# Nanobody mutations against a NifB/NifX family protein

The target is a NifB/NifX family molybdenum-iron cluster-binding protein from Cetobacterium sp. The site combines a helical stretch with neighbouring strands and loops.

Target sequence: MKSLRIACPTNDGIILDSQFYGCKNFKVFVVENNKLVDTYLLTPPVYEHGKMPEFLVAEKINIVISGPIGEATLNFLKQHKVELFYGLEGVMVDLIRLYLIHDLKSIGEPYNHKNYKEYIK

Starting nanobody: EVQLVESGGGVVQPGGSLRLSCAASGFIDDLDDLYWYRQAAGIERELIASIVLGDVTNYVDSVKGRFTISRDNSENTMYLQMNSLRAEDTGLYYCAKRPPTLDPRVTLEDIKFYWGQGTLVTVSS

A model of the two together, with the target as the first chain:
Amino acid sequence: MKSLRIACPTNDGIILDSQFYGCKNFKVFVVENNKLVDTYLLTPPVYEHGKMPEFLVAEKINIVISGPIGEATLNFLKQHKVELFYGLEGVMVDLIRLYLIHDLKSIGEPYNHKNYKEYIK
Amino acid sequence: EVQLVESGGGVVQPGGSLRLSCAASGFIDDLDDLYWYRQAAGIERELIASIVLGDVTNYVDSVKGRFTISRDNSENTMYLQMNSLRAEDTGLYYCAKRPPTLDPRVTLEDIKFYWGQGTLVTVSS
Repeated sequence: MKSLRIACPTNDGIILDSQFYGCKNFKVFVVENNKLVDTYLLTPPVYEHGKMPEFLVAEKINIVISGPIGEATLNFLKQHKVELFYGLEGVMVDLIRLYLIHDLKSIGEPYNHKNYKEYIK
Repeated sequence: EVQLVESGGGVVQPGGSLRLSCAASGFIDDLDDLYWYRQAAGIERELIASIVLGDVTNYVDSVKGRFTISRDNSENTMYLQMNSLRAEDTGLYYCAKRPPTLDPRVTLEDIKFYWGQGTLVTVSS
């Protein structure tokens, strides 16, 4: 029986924050046997470039749901076997519902050095 | 359109209990997310309890262990059992429901809550 931990950046505990590195907290949804069984909050460390993905790996997160994301972050999470769904927005619980019925899909493409200004505030 | 009506508010002494009810004019679907909010005078509404994804409950720390959210879908009603009441629990209590949105392209502007009118709880010695 495997527990999956799904992390979603959030400022208010309800809505997915568009800022992966600038979010106040991550809400973690614990899924067992394809059912939500628990939730908890993680407070990430003071923001530094490259530290947020390492924090999530250290907290044993299996899946990340986020808004716009950079190519470097996508590659780091993939390398550590953390699945990433990006380019999303809305109520976190709705995104979890889509995940549980196998309908959650990333939208758009990761940003890079050429287009990051369209995504970063 | 669903309408929600709260009842069960009143005046109670510190340490007392109240049970709030929220009746829906339609029905409460098993998929609906259900909420209780409260609003003290001059302050924005705060989420205090929720049931999401069927039966997963969450509480703000200030009410954890004292309040219990529940629902009876056969009665189209949700409840908030409030025990060990304190003066700071005084305020208007609102129920809300939100049907899930299963389209990931939905923007923040499309998120819709259905709200009750509020029921007043006063905790005073």

Every structure and binding effect described here is computed rather than measured. Numbering runs sequentially along each chain, and residues belong to the nanobody unless marked as the target's. Each step mutates the parent sequence, meaning the best design so far, and only improvements carry forward.

## Step 1: p.Arg98His/p.Thr101Asn/p.Thr107Pro

Problem: What do these CDR3 mutations do?

Solution: They are predicted to be helpful and carry forward. The start has no reliable pose. Now His98 rests against target Val91 and Asp94, hydrogen-bonding to the latter, as does the Asn101 backbone. Pro107 grazes target Glu89. No single mutation can take the credit.

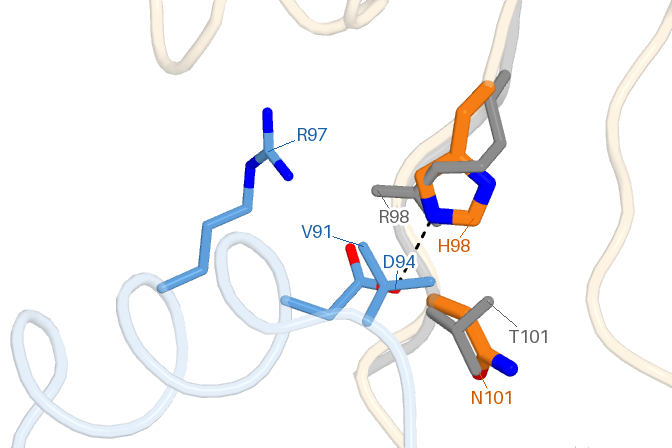
p.Arg98His/p.Thr101Asn with target Val91, Asp94 and Arg97 (old side chains gray, new orange, target blue). Only one of the repeated predictions is pictured each time, with dashes for its possible hydrogen bonds; only those that persist from model to model count as bonds in the text.

## Step 2: p.Asp33Tyr

Problem: How does tyrosine fare here in CDR1?

Solution: It scores far below the parent sequence. Asp33 touches target Val93 and forms a salt bridge with target Arg97, despite lying near like-charged target Asp94. Tyrosine leaves no dependable pose, possibly through lost charge or added bulk.

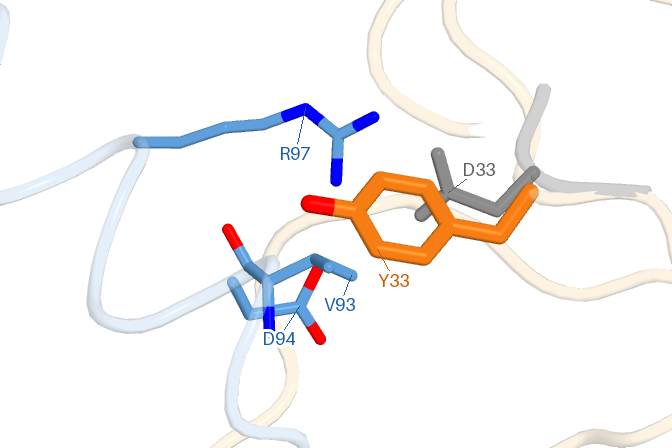
p.Asp33Tyr laid onto the parent's pose, with target Val93, Asp94 and Arg97.

## Step 3: p.Asn101Gln/p.Val106Glu

Problem: What follows from a longer amide and an added acid in CDR3?

Solution: The pair is predicted to be harmful. In the parent sequence, Asn101 bonds through its backbone to target Asp94, while Val106 has no lasting contact. The variant cannot be placed reliably, leaving the cause unresolved.

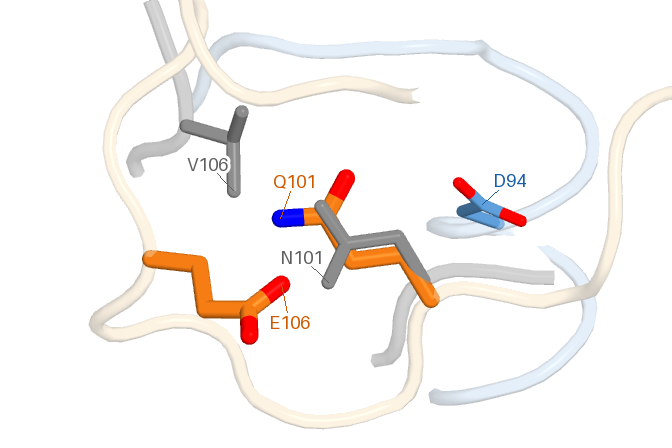
p.Asn101Gln/p.Val106Glu with target Asp94.

## Step 4: p.Asn58Arg

Problem: Does a positive charge suit this CDR2 position?

Solution: Arginine is predicted to be damaging. Asn58 hydrogen-bonds to the backbone and side chain of target Thr39. With arginine the pose becomes uncertain, suggesting that its length or charge fits poorly.

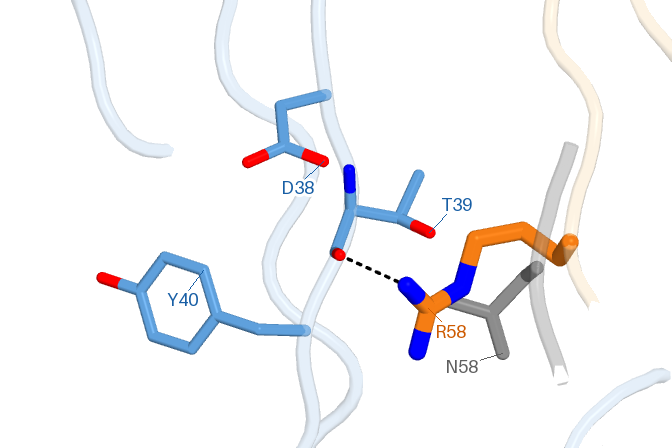
p.Asn58Arg with target Asp38, Thr39 and Tyr40.

## Step 5: p.Leu53Asp

Problem: What happens when a CDR2 leucine becomes acidic?

Solution: The mutation is predicted to be severely harmful. Leu53 nestles among target Leu36, Val93, Ile96 and Arg97, whereas aspartate yields no convincing pose. Burying a charge in this largely hydrophobic patch is probably costly.

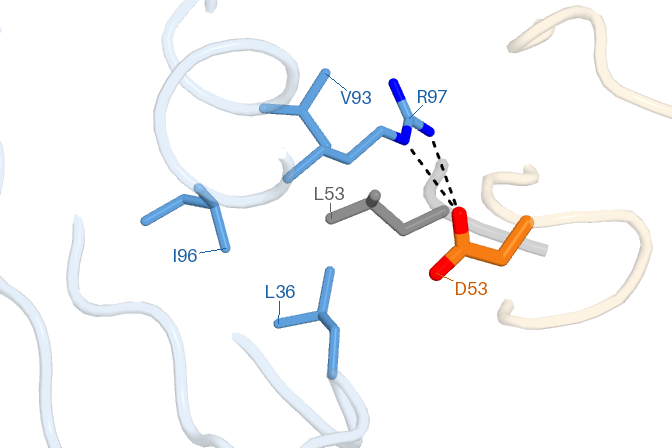
p.Leu53Asp with target Leu36, Val93, Ile96 and Arg97.

## Step 6: p.Asp33Ala

Problem: How does alanine fare here in CDR1?

Solution: It is predicted to be harmless, and the parent sequence stays. Ala33 gives up the contact with target Val93 and the salt bridge to target Arg97, but also sheds the like charge near target Asp94. These effects may cancel, which points to bulk as tyrosine's problem.

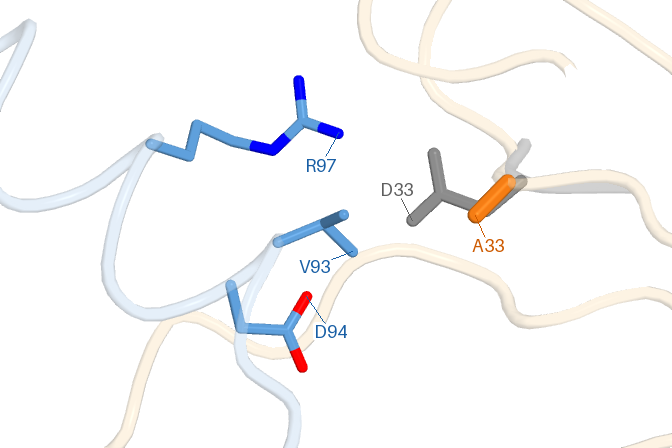
p.Asp33Ala with target Val93, Asp94 and Arg97.

## Step 7: p.Asn58Glu

Problem: Does a negative charge suit this CDR2 position?

Solution: Glutamate scores above the parent sequence and is kept. It loses asparagine's bond to the backbone of target Thr39, but still hydrogen-bonds to that residue, leans against it and gains a salt bridge with target Lys27. That lysine may also explain arginine's result.

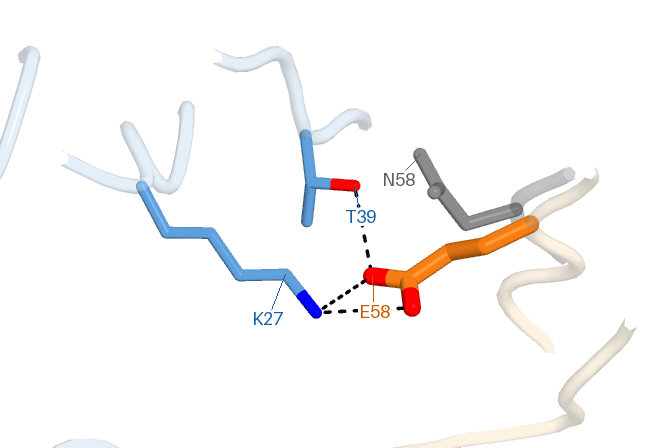
p.Asn58Glu with target Lys27 and Thr39.

## Step 8: p.Val52Ile/p.Pro100Arg

Problem: What do larger side chains in CDR2 and CDR3 do?

Solution: Together they are predicted to be advantageous, and both carry forward. Ile52 keeps valine's contact with target Val93 and also reaches target Leu36. Arg100, like proline, touches target Arg97, but brings like charges together. The Leu31 backbone bond to target Arg97 and His98's packing against target Asp94 disappear. Extra hydrophobic contact may outweigh these costs.

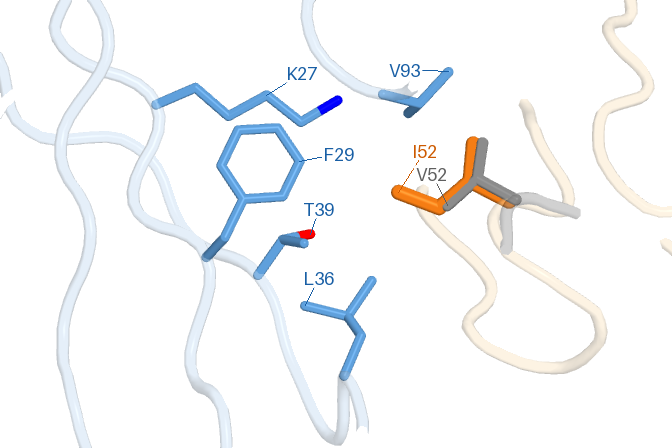
p.Val52Ile with target Lys27, Phe29, Leu36, Thr39 and Val93.

## Step 9: p.Arg100Pro

Problem: What happens when proline returns to this CDR3 position?

Solution: The variant scores above the parent sequence and replaces it. Pro100 meets target Arg97 without the like charge, and both lost contacts return. Only Ile52 now differs from step 7, so it accounts for the net gain.

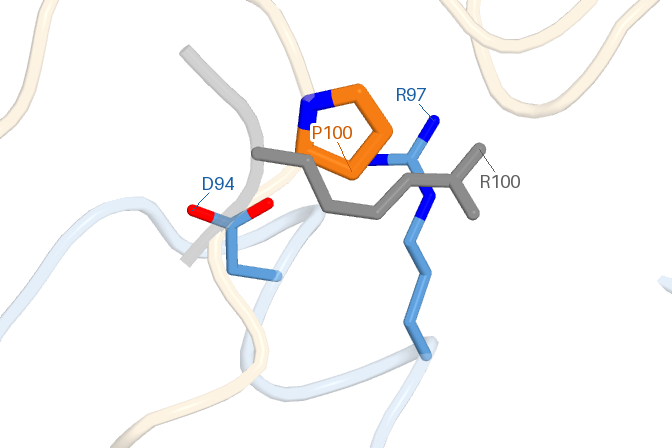
p.Arg100Pro with target Asp94 and Arg97.

## Step 10: p.Asp33Trp/p.Ile52Val

Problem: How does a larger CDR1 residue combine with a smaller CDR2 one?

Solution: The combination is predicted to be highly damaging. Trp33 trades the salt bridge to target Arg97 for contact with target Ile14, Val91 and Val93. Val52 no longer reaches target Leu36, though Val56 gains target Asp38. Losing isoleucine probably contributes, and tryptophan's bulk may too.

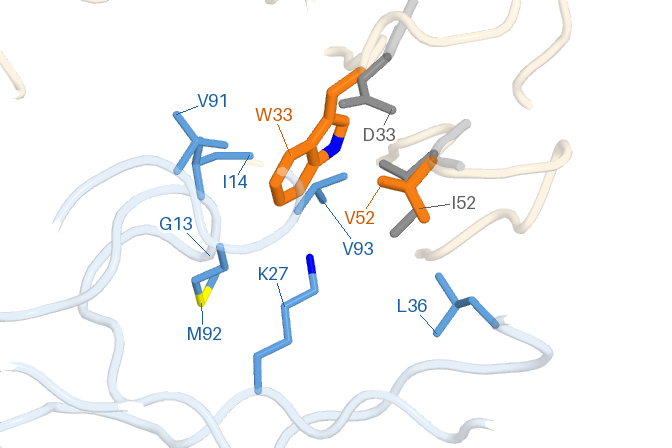
p.Asp33Trp/p.Ile52Val with target Gly13, Ile14, Lys27, Leu36, Val91, Met92 and Val93.

## Step 11: p.Val56Ala

Problem: What does trimming this CDR2 valine do?

Solution: It is predicted to be harmful. Val56 touches target Leu36 and Val37, while alanine reaches only the former. Leu53 also loses target Ile96, suggesting looser hydrophobic packing.

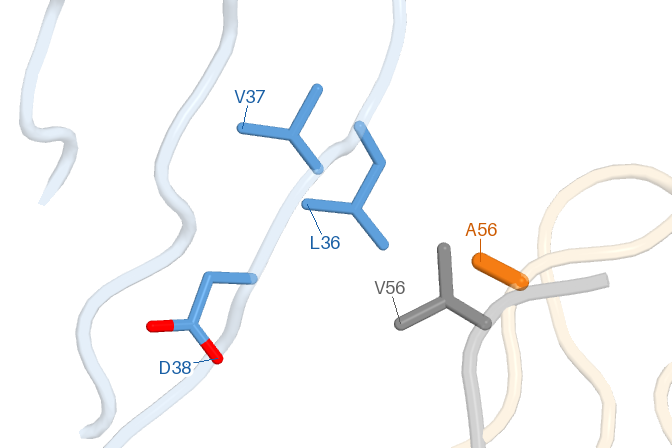
p.Val56Ala with target Leu36, Val37 and Asp38.

## Step 12: p.Tyr35Pro/p.Leu102Met/p.Ile111Leu

Problem: How does a CDR1 proline fare alongside hydrophobic swaps in CDR3?

Solution: The variant scores below the parent sequence. Pro35 loses tyrosine's contact with target Ile14, and Met102 retains target Arg97 and Leu98. Ile111 rests on target Val91, whereas leucine only skims it and target Gly90. Elsewhere, Pro104 and Arg105 gain contacts while Leu31, Leu53 and Glu58 lose some. No one mutation can be blamed.

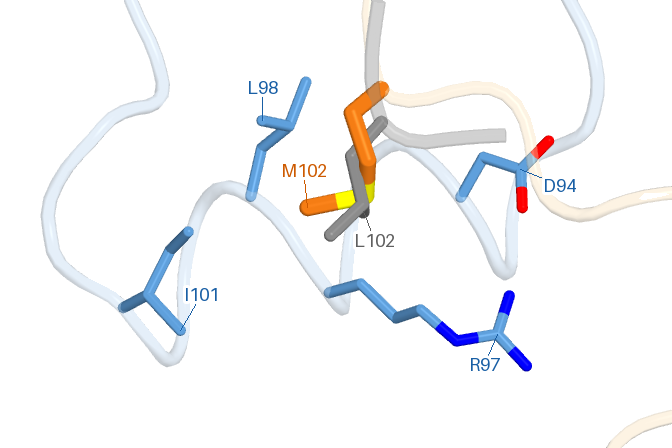
p.Leu102Met with target Asp94, Arg97, Leu98 and Ile101.

## Step 13: p.Leu108Arg

Problem: What happens when a CDR3 leucine becomes basic?

Solution: The mutation is predicted to be helpful and is kept. Leu108 touches target Ile15 and Gly90. Arginine retains the former and forms a salt bridge with target Asp12, so its long chain plausibly supplies both packing and complementary charge. Leu53 gains target Leu100, and Pro104 gains target Ile107 and a backbone bond with target Glu89, although Phe113 leaves target Val91.

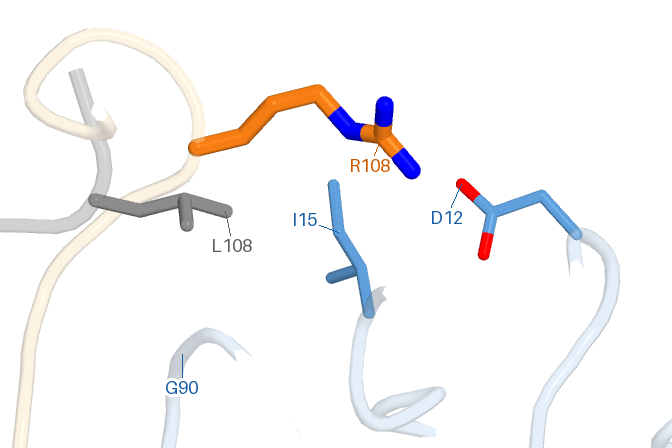
p.Leu108Arg with target Asp12, Ile15 and Gly90.

## Step 14: p.Asp33Trp/p.Pro100Asn/p.Asn101His

Problem: What do these mutations facing the target helix do?

Solution: They are predicted to be damaging. Trp33 touches target Val93, and both it and His101 hydrogen-bond to target Asp94, previously the Asn101 backbone's partner. However, target Arg97 loses its contacts with nanobody positions 31, 33 and 100, and Leu53 leaves target Val93 and Ile96. These losses probably dominate, though no mutation is isolated.

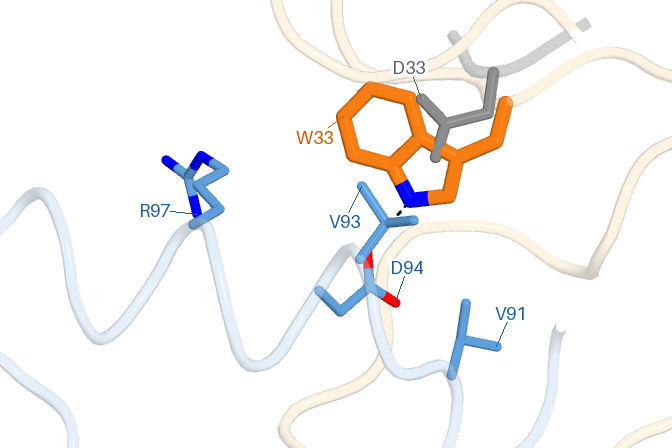
p.Asp33Trp with target Val91, Val93, Asp94 and Arg97.

## Step 15: p.His98Val

Problem: How does valine compare with this CDR3 histidine?

Solution: It scores far below the parent sequence. Valine keeps none of histidine's contacts with target Val91 and Asp94, and the pose shifts. Arg105 gains target Asp12 and Ile14, while Tyr35 loses target Ile14 and Leu31 loses target Arg97. Histidine's ring and hydrogen bond appear to anchor the pose.

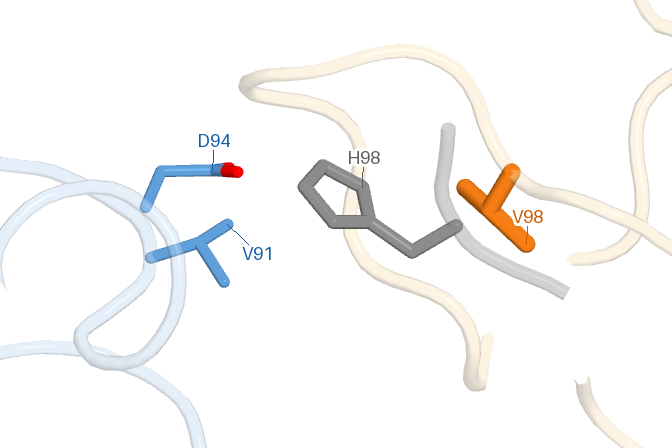
p.His98Val with target Val91 and Asp94.

## What the target wants

The best design comes from step 13. It carries p.Val52Ile/p.Asn58Glu/p.Arg98His/p.Thr101Asn/p.Thr107Pro/p.Leu108Arg, scores far above the start and has a confidently predicted interface.

Final sequence: EVQLVESGGGVVQPGGSLRLSCAASGFIDDLDDLYWYRQAAGIERELIASIILGDVTEYVDSVKGRFTISRDNSENTMYLQMNSLRAEDTGLYYCAKHPPNLDPRVPREDIKFYWGQGTLVTVSS

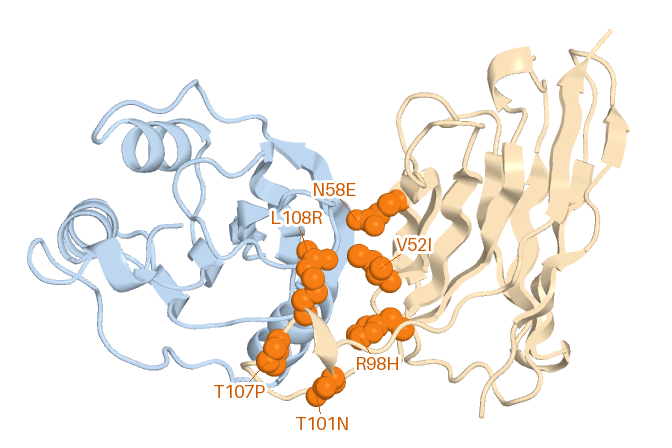
The final complex, with target pale blue, nanobody pale orange and side chains differing from the start as orange spheres.

The predictions favor hydrophobic Ile52, Leu53 and Val56 over the patch around target Leu36 and Val93, with His98 hydrogen-bonded to target Asp94 and Pro100 against target Arg97. They also favor complementary charges, pairing Glu58 with target Lys27 and Arg108 with target Asp12. Backbone bonds to target Glu89, Asp94 and Arg97 support the modelled interface.

Nanobody position 33 accepts aspartate or alanine, while every variant with a large aromatic there scores below its parent. The predictions also disfavor aspartate at nanobody position 53, alanine at 56, arginine at 58 or 100, and valine at 98.